# Mutating a minibinder against a FlgD Ig-like domain

The target was a FlgD Ig-like domain-containing protein from the FCB group.

Target sequence: MQLKQNYPNPFNPATTIPFALSADLFANGHRPVVSLKIYNVLAQLVATPILQGSGEQVDNLQLSCSSATECSFSAYWDGNVRSTGQQAASGVYIYQLVVDGRRFTKKMIIMK

Starting binder: DEEEEELELMLELFLVLMAPFVGNERLRGLFERAMRSLARGLNYRAFLKFMTEFFMILDDEEMDEFWDQFMEAYQRFRRRFERRRR

Structure prediction before any mutation:
């Protein structure tokens, strides 16, 4: 499984965060539980992006996959801070994918 | 006040967690500047600048290693800080 670099990066105001899960995570009818969270450099939660296609927030979200090889997903962040509704300022942001307790982290850049 | 105390604690935490990476030439200079800033007094904007520069330098493997430790330590620190203030 893989957390991928967001695109565009740098971005303004929105970005796509791709990730891929191995098909074996779905074996025997299992549905992995996934969270994707965005933080600022002070470790404060900024947003939880939505899954493209369903529009559900990627927060303890159970995923399904019908592909036999690789299950690719994309999350979308409009650049708004959840607590304020305002656009996030220019700077570095950290995004972390958690899949059944395993964590993967990358950074992204907002440039206004 | 509260922001100054929290900022000082976060800088101390940051420096402790950053120390294993100072063998990286790109990070040594940042570490030295952060130490000098702490000795002279730190404001919120200077701290954000140091944090931003640090995260700009890290590669993906360093990000994975550092972020989990930072989040875990920061959350424990915040809980203790909040208890003292009650």
């Amino acid at each position: 499984m893989q957390l991928k670099q967001n695109y565009p990066n740098p971005f303004n105001p929105a970005t796509t965060i791709p990730f891929a899960l191995s098909a074996d995570l779905f074996a025997n009818g299992h549905r992995p539980v996934v969270s994707l969270k965005i933080y600022n450099v002070l470790a404060q939660l900024v947003a939880t992006p939505i899954l493209q296609g369903s529009g559900e927030q990627v927060d303890n979200l159970q995923l399904s996959c019908s592909s036999a090889t690789e299950c690719s997903f994309s999350a979308y962040w409009d650049g708004n801070v959840r607590s304020t509704g305002q656009q996030a300022a220019s700077g570095v942001y950290i995004y972390q994918l958690v899949v059944d307790g395993r964590r993967f982290t990358k950074k992204m850049i907002i440039m206004k | 006040d509260e922001e100054e105390e929290e900022l000082e604690l976060m800088l101390e935490l940051f420096l402790v967690l950053m120390a294993p990476f100072v063998g990286n030439e790109r990070l040594r200079g940042l570490f030295e500047r952060a130490m000098r800033s702490l000795a002279r007094g730190l404001n919120y904007r200077a701290f954000l600048k140091f944090m931003t520069e640090f995260f700009m330098i890290l590669d993906d493997e360093e990000m994975d290693e550092f972020w989990d430790q930072f989040m875990e330590a920061y959350q424990r620190f915040r809980r203790r800080f909040e208890r003292r203030r009650r």

All structures and binding effects described here were computed, not measured.

## F55E/W67V/D68S/M71Y

In the starting binder, Phe55 lay against the target's Val41, Trp67 covered Tyr39, Ala43, Ile94 and Thr105, Asp68 bonded to Gln96 and Arg103, and Met71 touched Tyr39 and Ala43. Replacing all four ranked far lower, and the starting design remained the parent. No reliable complex emerged. Losing two large aromatics probably stripped out the hydrophobic core of the interface, though no single mutation can be blamed.

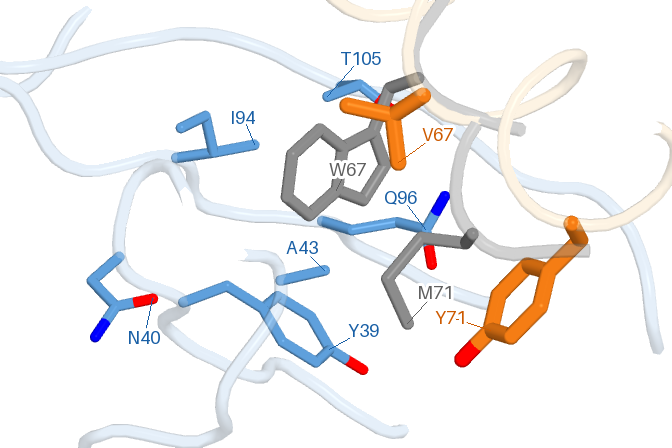
W67V/M71Y laid onto the parent's pose, with old side chains gray, new ones orange and target residues, including Tyr39, Ala43 and Ile94, blue. These views use one predicted model apiece and draw its polar contacts as dashes; the text counts only contacts that most of the models share.

## E8Q/F70Y

The binder's Glu8 had no steady target contact, while Phe70, on helix 4, rested on the target's Ala43. This variant ranked higher and became the parent. Tyr70 kept that packing and added a hydrogen bond to the backbone of target Val41. Gln8 stayed clear of the interface, so the new hydroxyl is the likelier explanation.

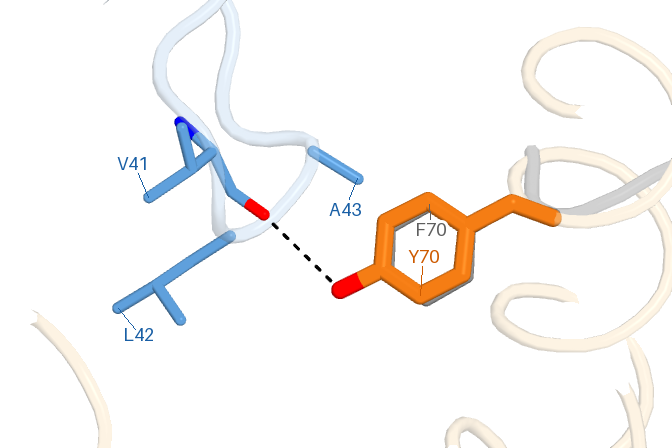
F70Y beside target Val41, Leu42 and Ala43.

## T52A/M63L/D64Q

Binder Thr52 sat on target Val92, Met63 lay over Ile94 and Thr105, and Asp64 hydrogen-bonded to the Thr105 backbone. Predicted binding was stronger, and all three mutations were carried forward.

Ala52 still reached Val92, Leu63 lay along target Thr105, Lys106 and Lys107, and binder Phe55 picked up Ile94. Gln64 bonded to the backbones of Arg103 and Thr105 and packed against Phe104 and Thr105. An amide both donates and accepts hydrogen bonds, which may suit this exposed stretch of strand.

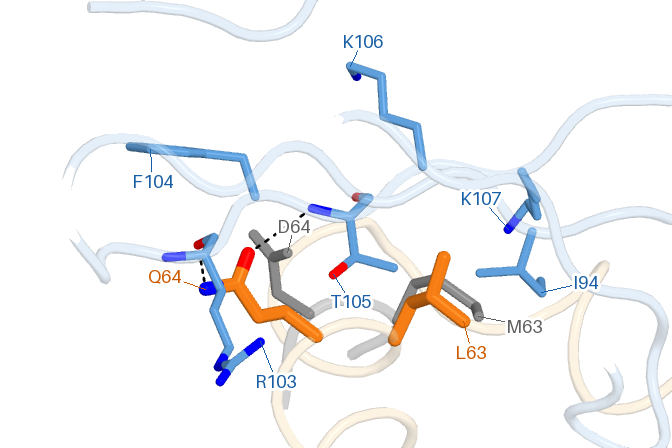
D64Q and M63L against target Ile94 and Arg103 through Lys107.

## G23A/E25P/Q69P/Y74V

Of these binder residues, only Tyr74 held a steady contact, lying on the target's loop at Leu42 and Ala43. The variant ranked higher and took over as parent. Val74 touched only Ala43, and binder Arg78 now hydrogen-bonded to the Leu42 backbone, though Gln64 stopped packing on Thr105. The smaller valine may have let the arginine approach. The other mutations made no contacts, so any contribution was presumably indirect.

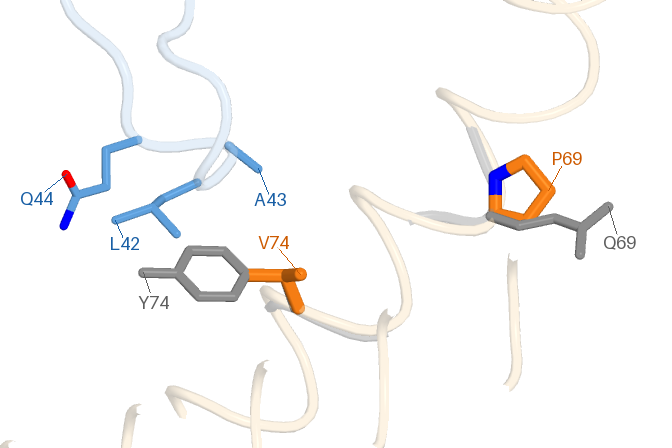
Y74V and Q69P with target Leu42, Ala43 and Gln44.

## Y44D/F55A/R78D

The binder's Tyr44 grazed target Leu42, Phe55 packed against Val41 and Ile94, and Arg78 held the Leu42 backbone. With these three replaced, predicted binding weakened, and the parent stood. Neither aspartate engaged the target. Ala55 preserved the backbone hydrogen bond to target Lys107 but none of the ring's packing, suggesting that the backbone link could not make up for the lost side-chain contacts.

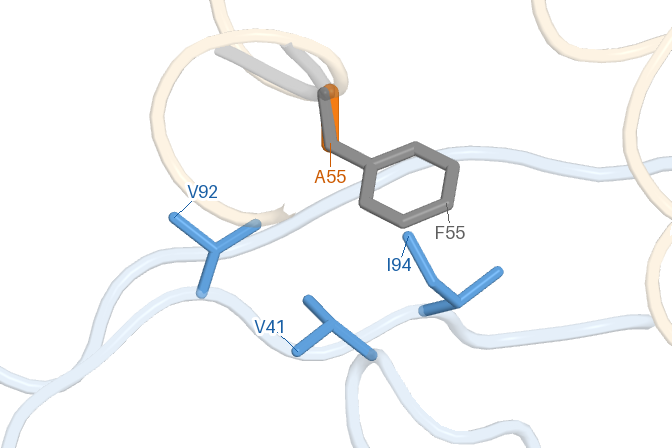
F55A facing target Val41, Val92 and Ile94.

## N43T/L48E/M71L

Binder Asn43 lay in a loop with no steady contact, Leu48 touched target Leu42, and Met71 touched Tyr39. The combination ranked higher, making it the new parent.

Thr43 remained uninvolved, Glu48 still packed on Leu42, presumably through its methylenes, and Leu71 kept Tyr39. Binder Tyr44 and Phe47 closed onto Leu42 as Met51 left it, and Gln64 lost its bond to the Arg103 backbone. Tighter enclosure of Leu42 may have helped, but these shifts do not clearly explain the gain.

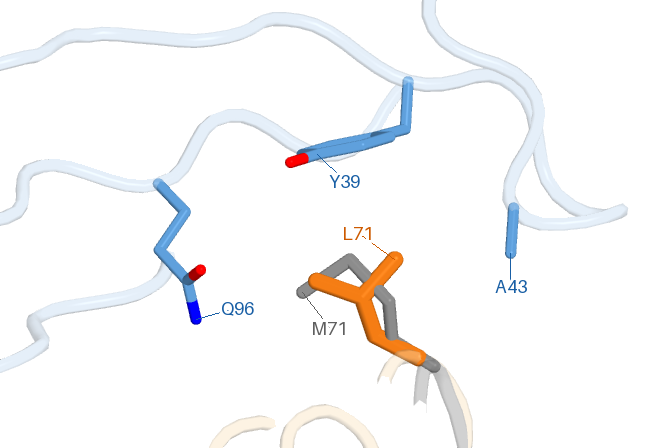
M71L near target Tyr39, Ala43 and Gln96.

## L13I/L63F/L71R/F77L

The binder's Leu13 and Phe77 had no steady contacts. Leu63 spanned target Ile94 and Thr105 through Lys107, and Leu71 sat on Tyr39. The ranking was essentially unchanged, so the parent was kept.

Phe63 covered the same patch except Lys106, and Arg71 packed on Tyr39 and Ala43 but brought its charge near target Arg103. Binder Gln64 and Gln75 gained hydrogen bonds to the target backbone while Met56 and Arg78 lost theirs, so gains and losses may have cancelled.

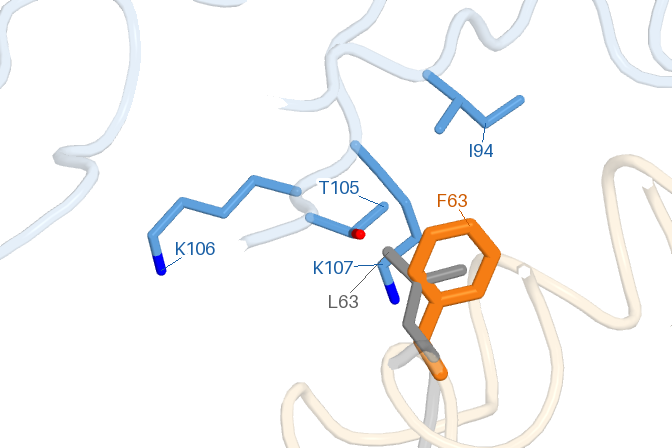
L63F over target Ile94, Thr105, Lys106 and Lys107.

## M10L/E48D/L58R

Binder Met10 and Glu48 both leaned on target Leu42, and Leu58, in the loop before helix 4, bonded through the backbone to Lys107. This variant ranked far lower and was dropped. With no dependable pose, the cause is uncertain. Aspartate offers less carbon to pack against Leu42 than glutamate or leucine, and Arg58 may have been repelled by Lys107.

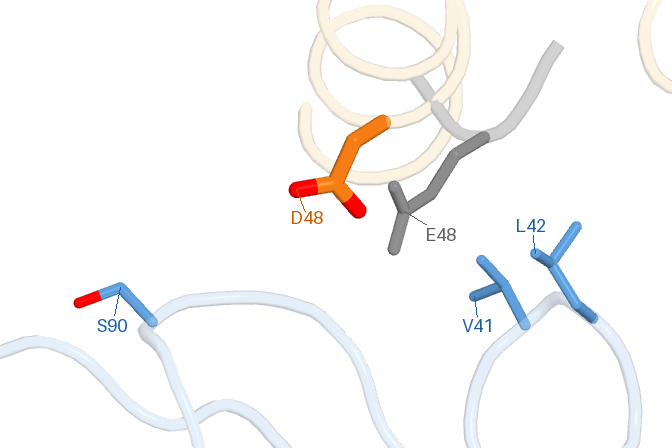
E48D near target Val41, Leu42 and Ser90.

## E48L/F55D/Y70T

In the parent, Glu48 touched target Leu42, Phe55 covered Val41 and Ile94, and Tyr70 held the Val41 backbone and Ala43. Predicted binding fell sharply, and the mutations were discarded. The binder could not be placed with confidence. Leu48 had been tolerated earlier, so suspicion falls on the carboxylate at 55, facing a hydrophobic patch, and on the loss of Tyr70.

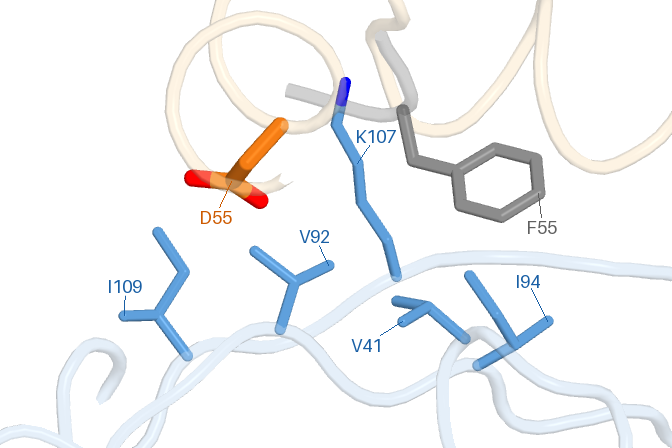
F55D laid onto the parent's pose, with target Val41, Val92, Ile94 and Lys107.

## I57A/Y70H/R78A

The binder's Ile57 only brushed target Lys107, whereas Tyr70 and Arg78 hydrogen-bonded along the backbone from Val41 to Ala43. The variant ranked far below the parent. Ala57 still brushed Lys107, but neither His70 nor Ala78 made a steady contact. Helix 4 had lost its hydrogen bonds to the target loop, probably because both side chains were too short to reach.

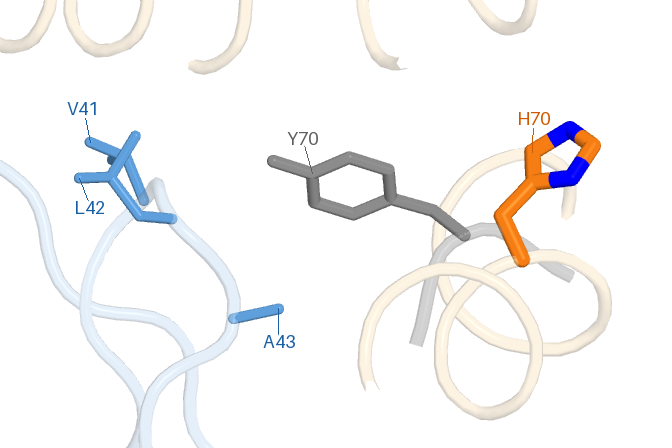
Y70H beside target Val41, Leu42 and Ala43.

## I57L/L63R/L71I

Here the binder gave up Ile57, at the fringe of target Lys107, Leu63, over Ile94 and the Thr105 strand, and Leu71, on Tyr39. Predicted binding was much weaker, and the parent stayed.

Leu57 made no contact and Ile71 packed on Tyr39 and Ala43, while Arg63 touched only Lys107, placing like charges together. The backbone hydrogen bonds from binder Phe55, Met56 and Leu58 to Lys107 all vanished, plausibly because repulsion displaced the lysine.

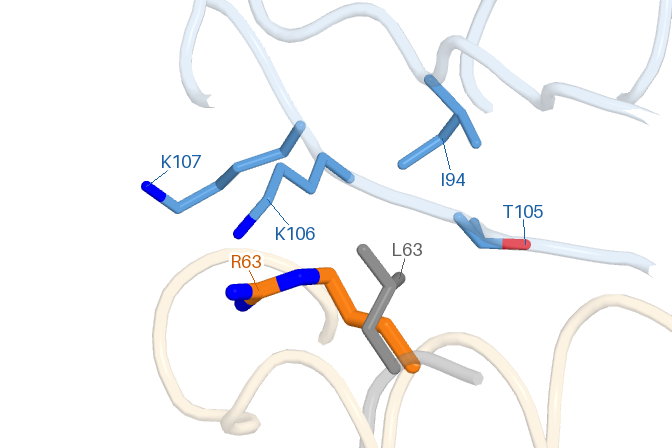
L63R with target Ile94, Thr105, Lys106 and Lys107.

## L58S/Q64E/D68G/R78K

Binder Leu58 bonded to target Lys107, Gln64 engaged Phe104 and Thr105, Asp68 bonded to Gln96, and Arg78 held the backbone of Leu42 and Ala43. These mutations ranked far lower and were not retained.

Ser58 and Glu64 kept their hydrogen bonds, though Glu64 left Phe104. Gly68 and Lys78 had no steady contacts, and binder Ala52 came off Val92. Two polar anchors were gone, and glycine may also have loosened helix 4.

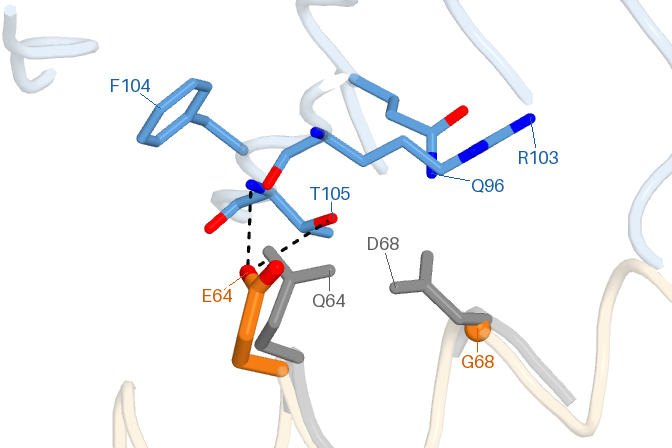
Q64E and D68G facing target Gln96, Arg103, Phe104 and Thr105.

## F47H/F55D/D60N

The binder's Phe47 packed on target Leu42, Phe55 packed on Val41 and Ile94, and Asp60 formed a salt bridge with Lys106. The result ranked far lower, leaving the parent in place. No trustworthy pose was found, as with every variant carrying an acid at 55. Burying that charge is a likely cause, perhaps compounded by a more polar ring at 47 and the loss of Asp60's charge.

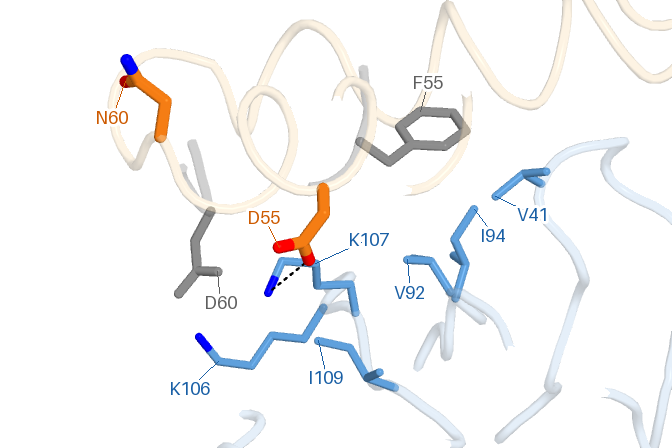
F55D and D60N with target Val41, Ile94, Lys106 and Lys107.

## M56L/L63Y/W67I

Binder Met56 covered target Val92 and Ile109, Leu63 lay over Ile94 and the Thr105 strand, and Trp67 stretched from Tyr39 and Ala43 to Ile94 and Thr105. Predicted binding dropped steeply, so the variant was set aside.

Leu56 kept its packing but lost the backbone bond to Lys107, as did binder Leu58, and the Asp60 salt bridge broke. Tyr63 touched only the two target lysines, and Ile67 only Ile94 and Thr105. Isoleucine seems too small to bridge the target's loop and strands as the indole did.

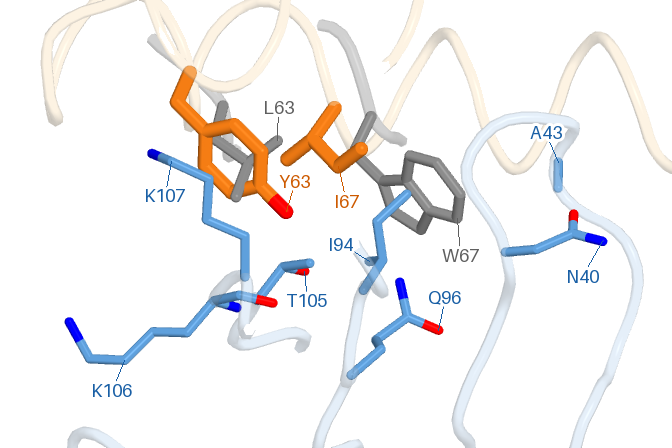
L63Y and W67I with target Ala43, Ile94, Thr105 and Lys107.

## D60F/D68E/R78K

In the parent, Asp60 paired with target Lys106, Asp68 bonded to Gln96, and Arg78 bonded to the loop backbone. This variant ranked lower and was not adopted.

Glu68 kept Gln96 and added a salt bridge to target Arg103, but Phe60 merely packed on Lys106, and Lys78 only grazed Gln44. The losses apparently outweighed the new ion pair. Lysine may be a poor substitute for a guanidinium group, which can bond to neighbouring carbonyls at once.

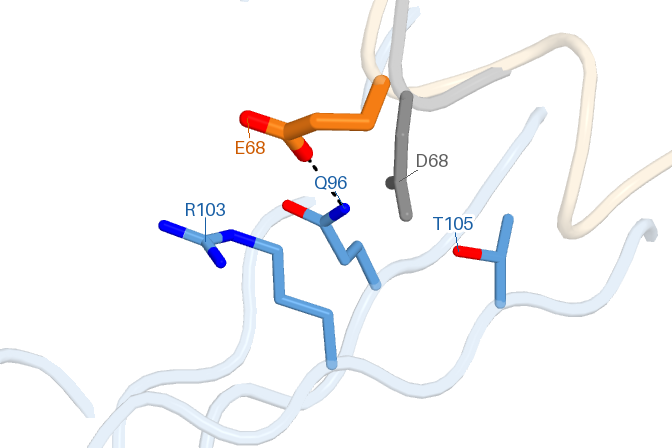
D68E near target Gln96, Arg103 and Thr105.

## M10Y/L58W/L63P/D68S

The binder's Met10 touched target Leu42, Leu58 bonded to Lys107, Leu63 packed on Ile94 and the Thr105 strand, and Asp68 bonded to Gln96. Predicted binding was far weaker, and the parent held. No credible complex remained to inspect. Proline could have distorted helix 4 where it met the target, and the two bulky aromatics may not have fitted.

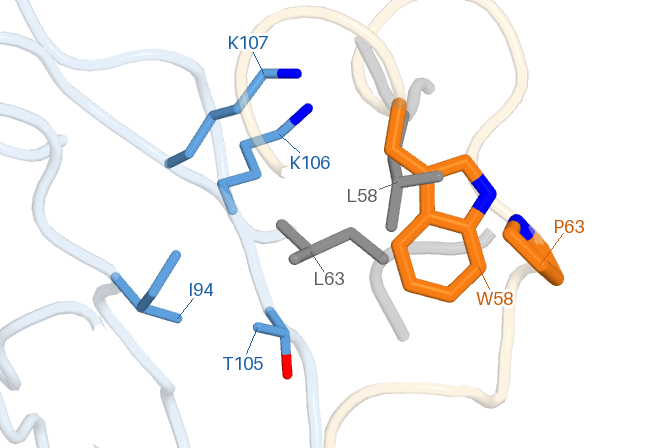
L63P and L58W laid onto the parent's pose, with target Ile94 and Thr105 through Lys107.

## Q64R/L71G

Binder Gln64 packed on target Phe104 and hydrogen-bonded to Thr105, while Leu71 rested on Tyr39. The pair ranked below the parent. Arg64 packed on Thr105 without hydrogen-bonding, Gly71 scarcely reached Ala43, and binder Tyr70 lost its Ala43 packing. A new bond from binder Gln75 to the Ala43 backbone apparently did not compensate for leaving Tyr39 and the strand backbone.

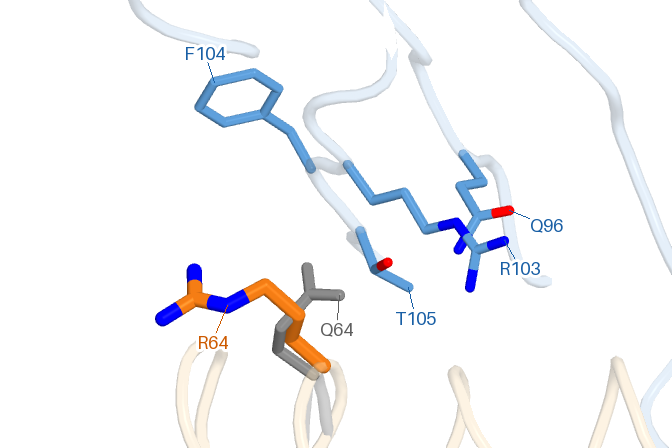
Q64R with target Gln96, Arg103, Phe104 and Thr105.

## M51I/D68V/L71K

The binder's Met51 touched target Val41, Asp68 bonded to Gln96, and Leu71 sat on Tyr39. Predicted binding weakened, and the parent was retained.

Ile51 kept Val41 and Lys71 packed on Tyr39 and Ala43, but Val68 traded the Gln96 bond for packing on Arg103. Binder Met10 and Tyr44 also came off Leu42. The missing carboxylate and looser packing probably contributed, though the mutations were not separated.

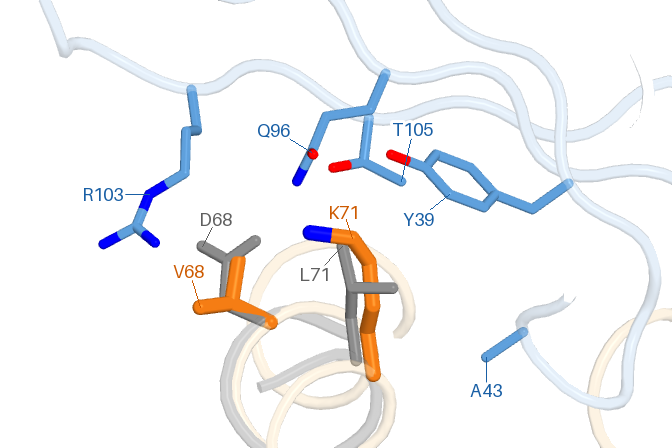
L71K and D68V near target Tyr39, Ala43, Gln96 and Arg103.

## The best design and what the target wants

The best design came from the N43T/L48E/M71L variant and also carried E8Q/F70Y, T52A/M63L/D64Q and G23A/E25P/Q69P/Y74V. It ranked far higher than the start, with a confidently predicted interface.

Final binder: DEEEEELQLMLELFLVLMAPFVANPRLRGLFERAMRSLARGLTYRAFEKFMAEFFMILDDEELQEFWDPYLEAVQRFRRRFERRRR

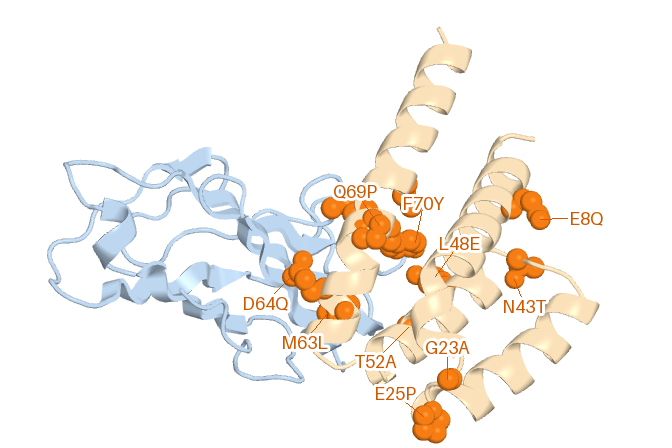
The final complex, with the target pale blue, the binder pale orange and side chains that differ from the start as orange spheres.

Since mutations always came in groups, each preference is an inference. The predictions favor a hydrophobic centre on the binder: Phe55 against target Val41 and Ile94, Met56 over Val92 and Ile109, and Trp67 bridging loop and strands. Position 63 suits leucine, with phenylalanine apparently tolerated, and 71 needs enough aliphatic length to cover Tyr39. Small residues suffice at 52 and 74. The target's Leu42 is best enclosed by binder Met10, Tyr44, Phe47 and the stem of residue 48, with Met51 on neighbouring Val41.

Around that centre, the predictions favor hydrogen bonds to exposed target backbone, from binder Tyr70 and Arg78 to the Val41–Ala43 loop and from Gln64 to Thr105. The binder's own backbone at 55, 56 and 58 should hold Lys107. Acids suit position 60, opposite target Lys106, and 68, opposite Gln96 and Arg103.

They argue against an acid at binder position 55, smaller side chains at 55, 67 or 70, arginine, tyrosine or proline at 63, glycine at 68 or 71, and replacing Arg78, even with lysine.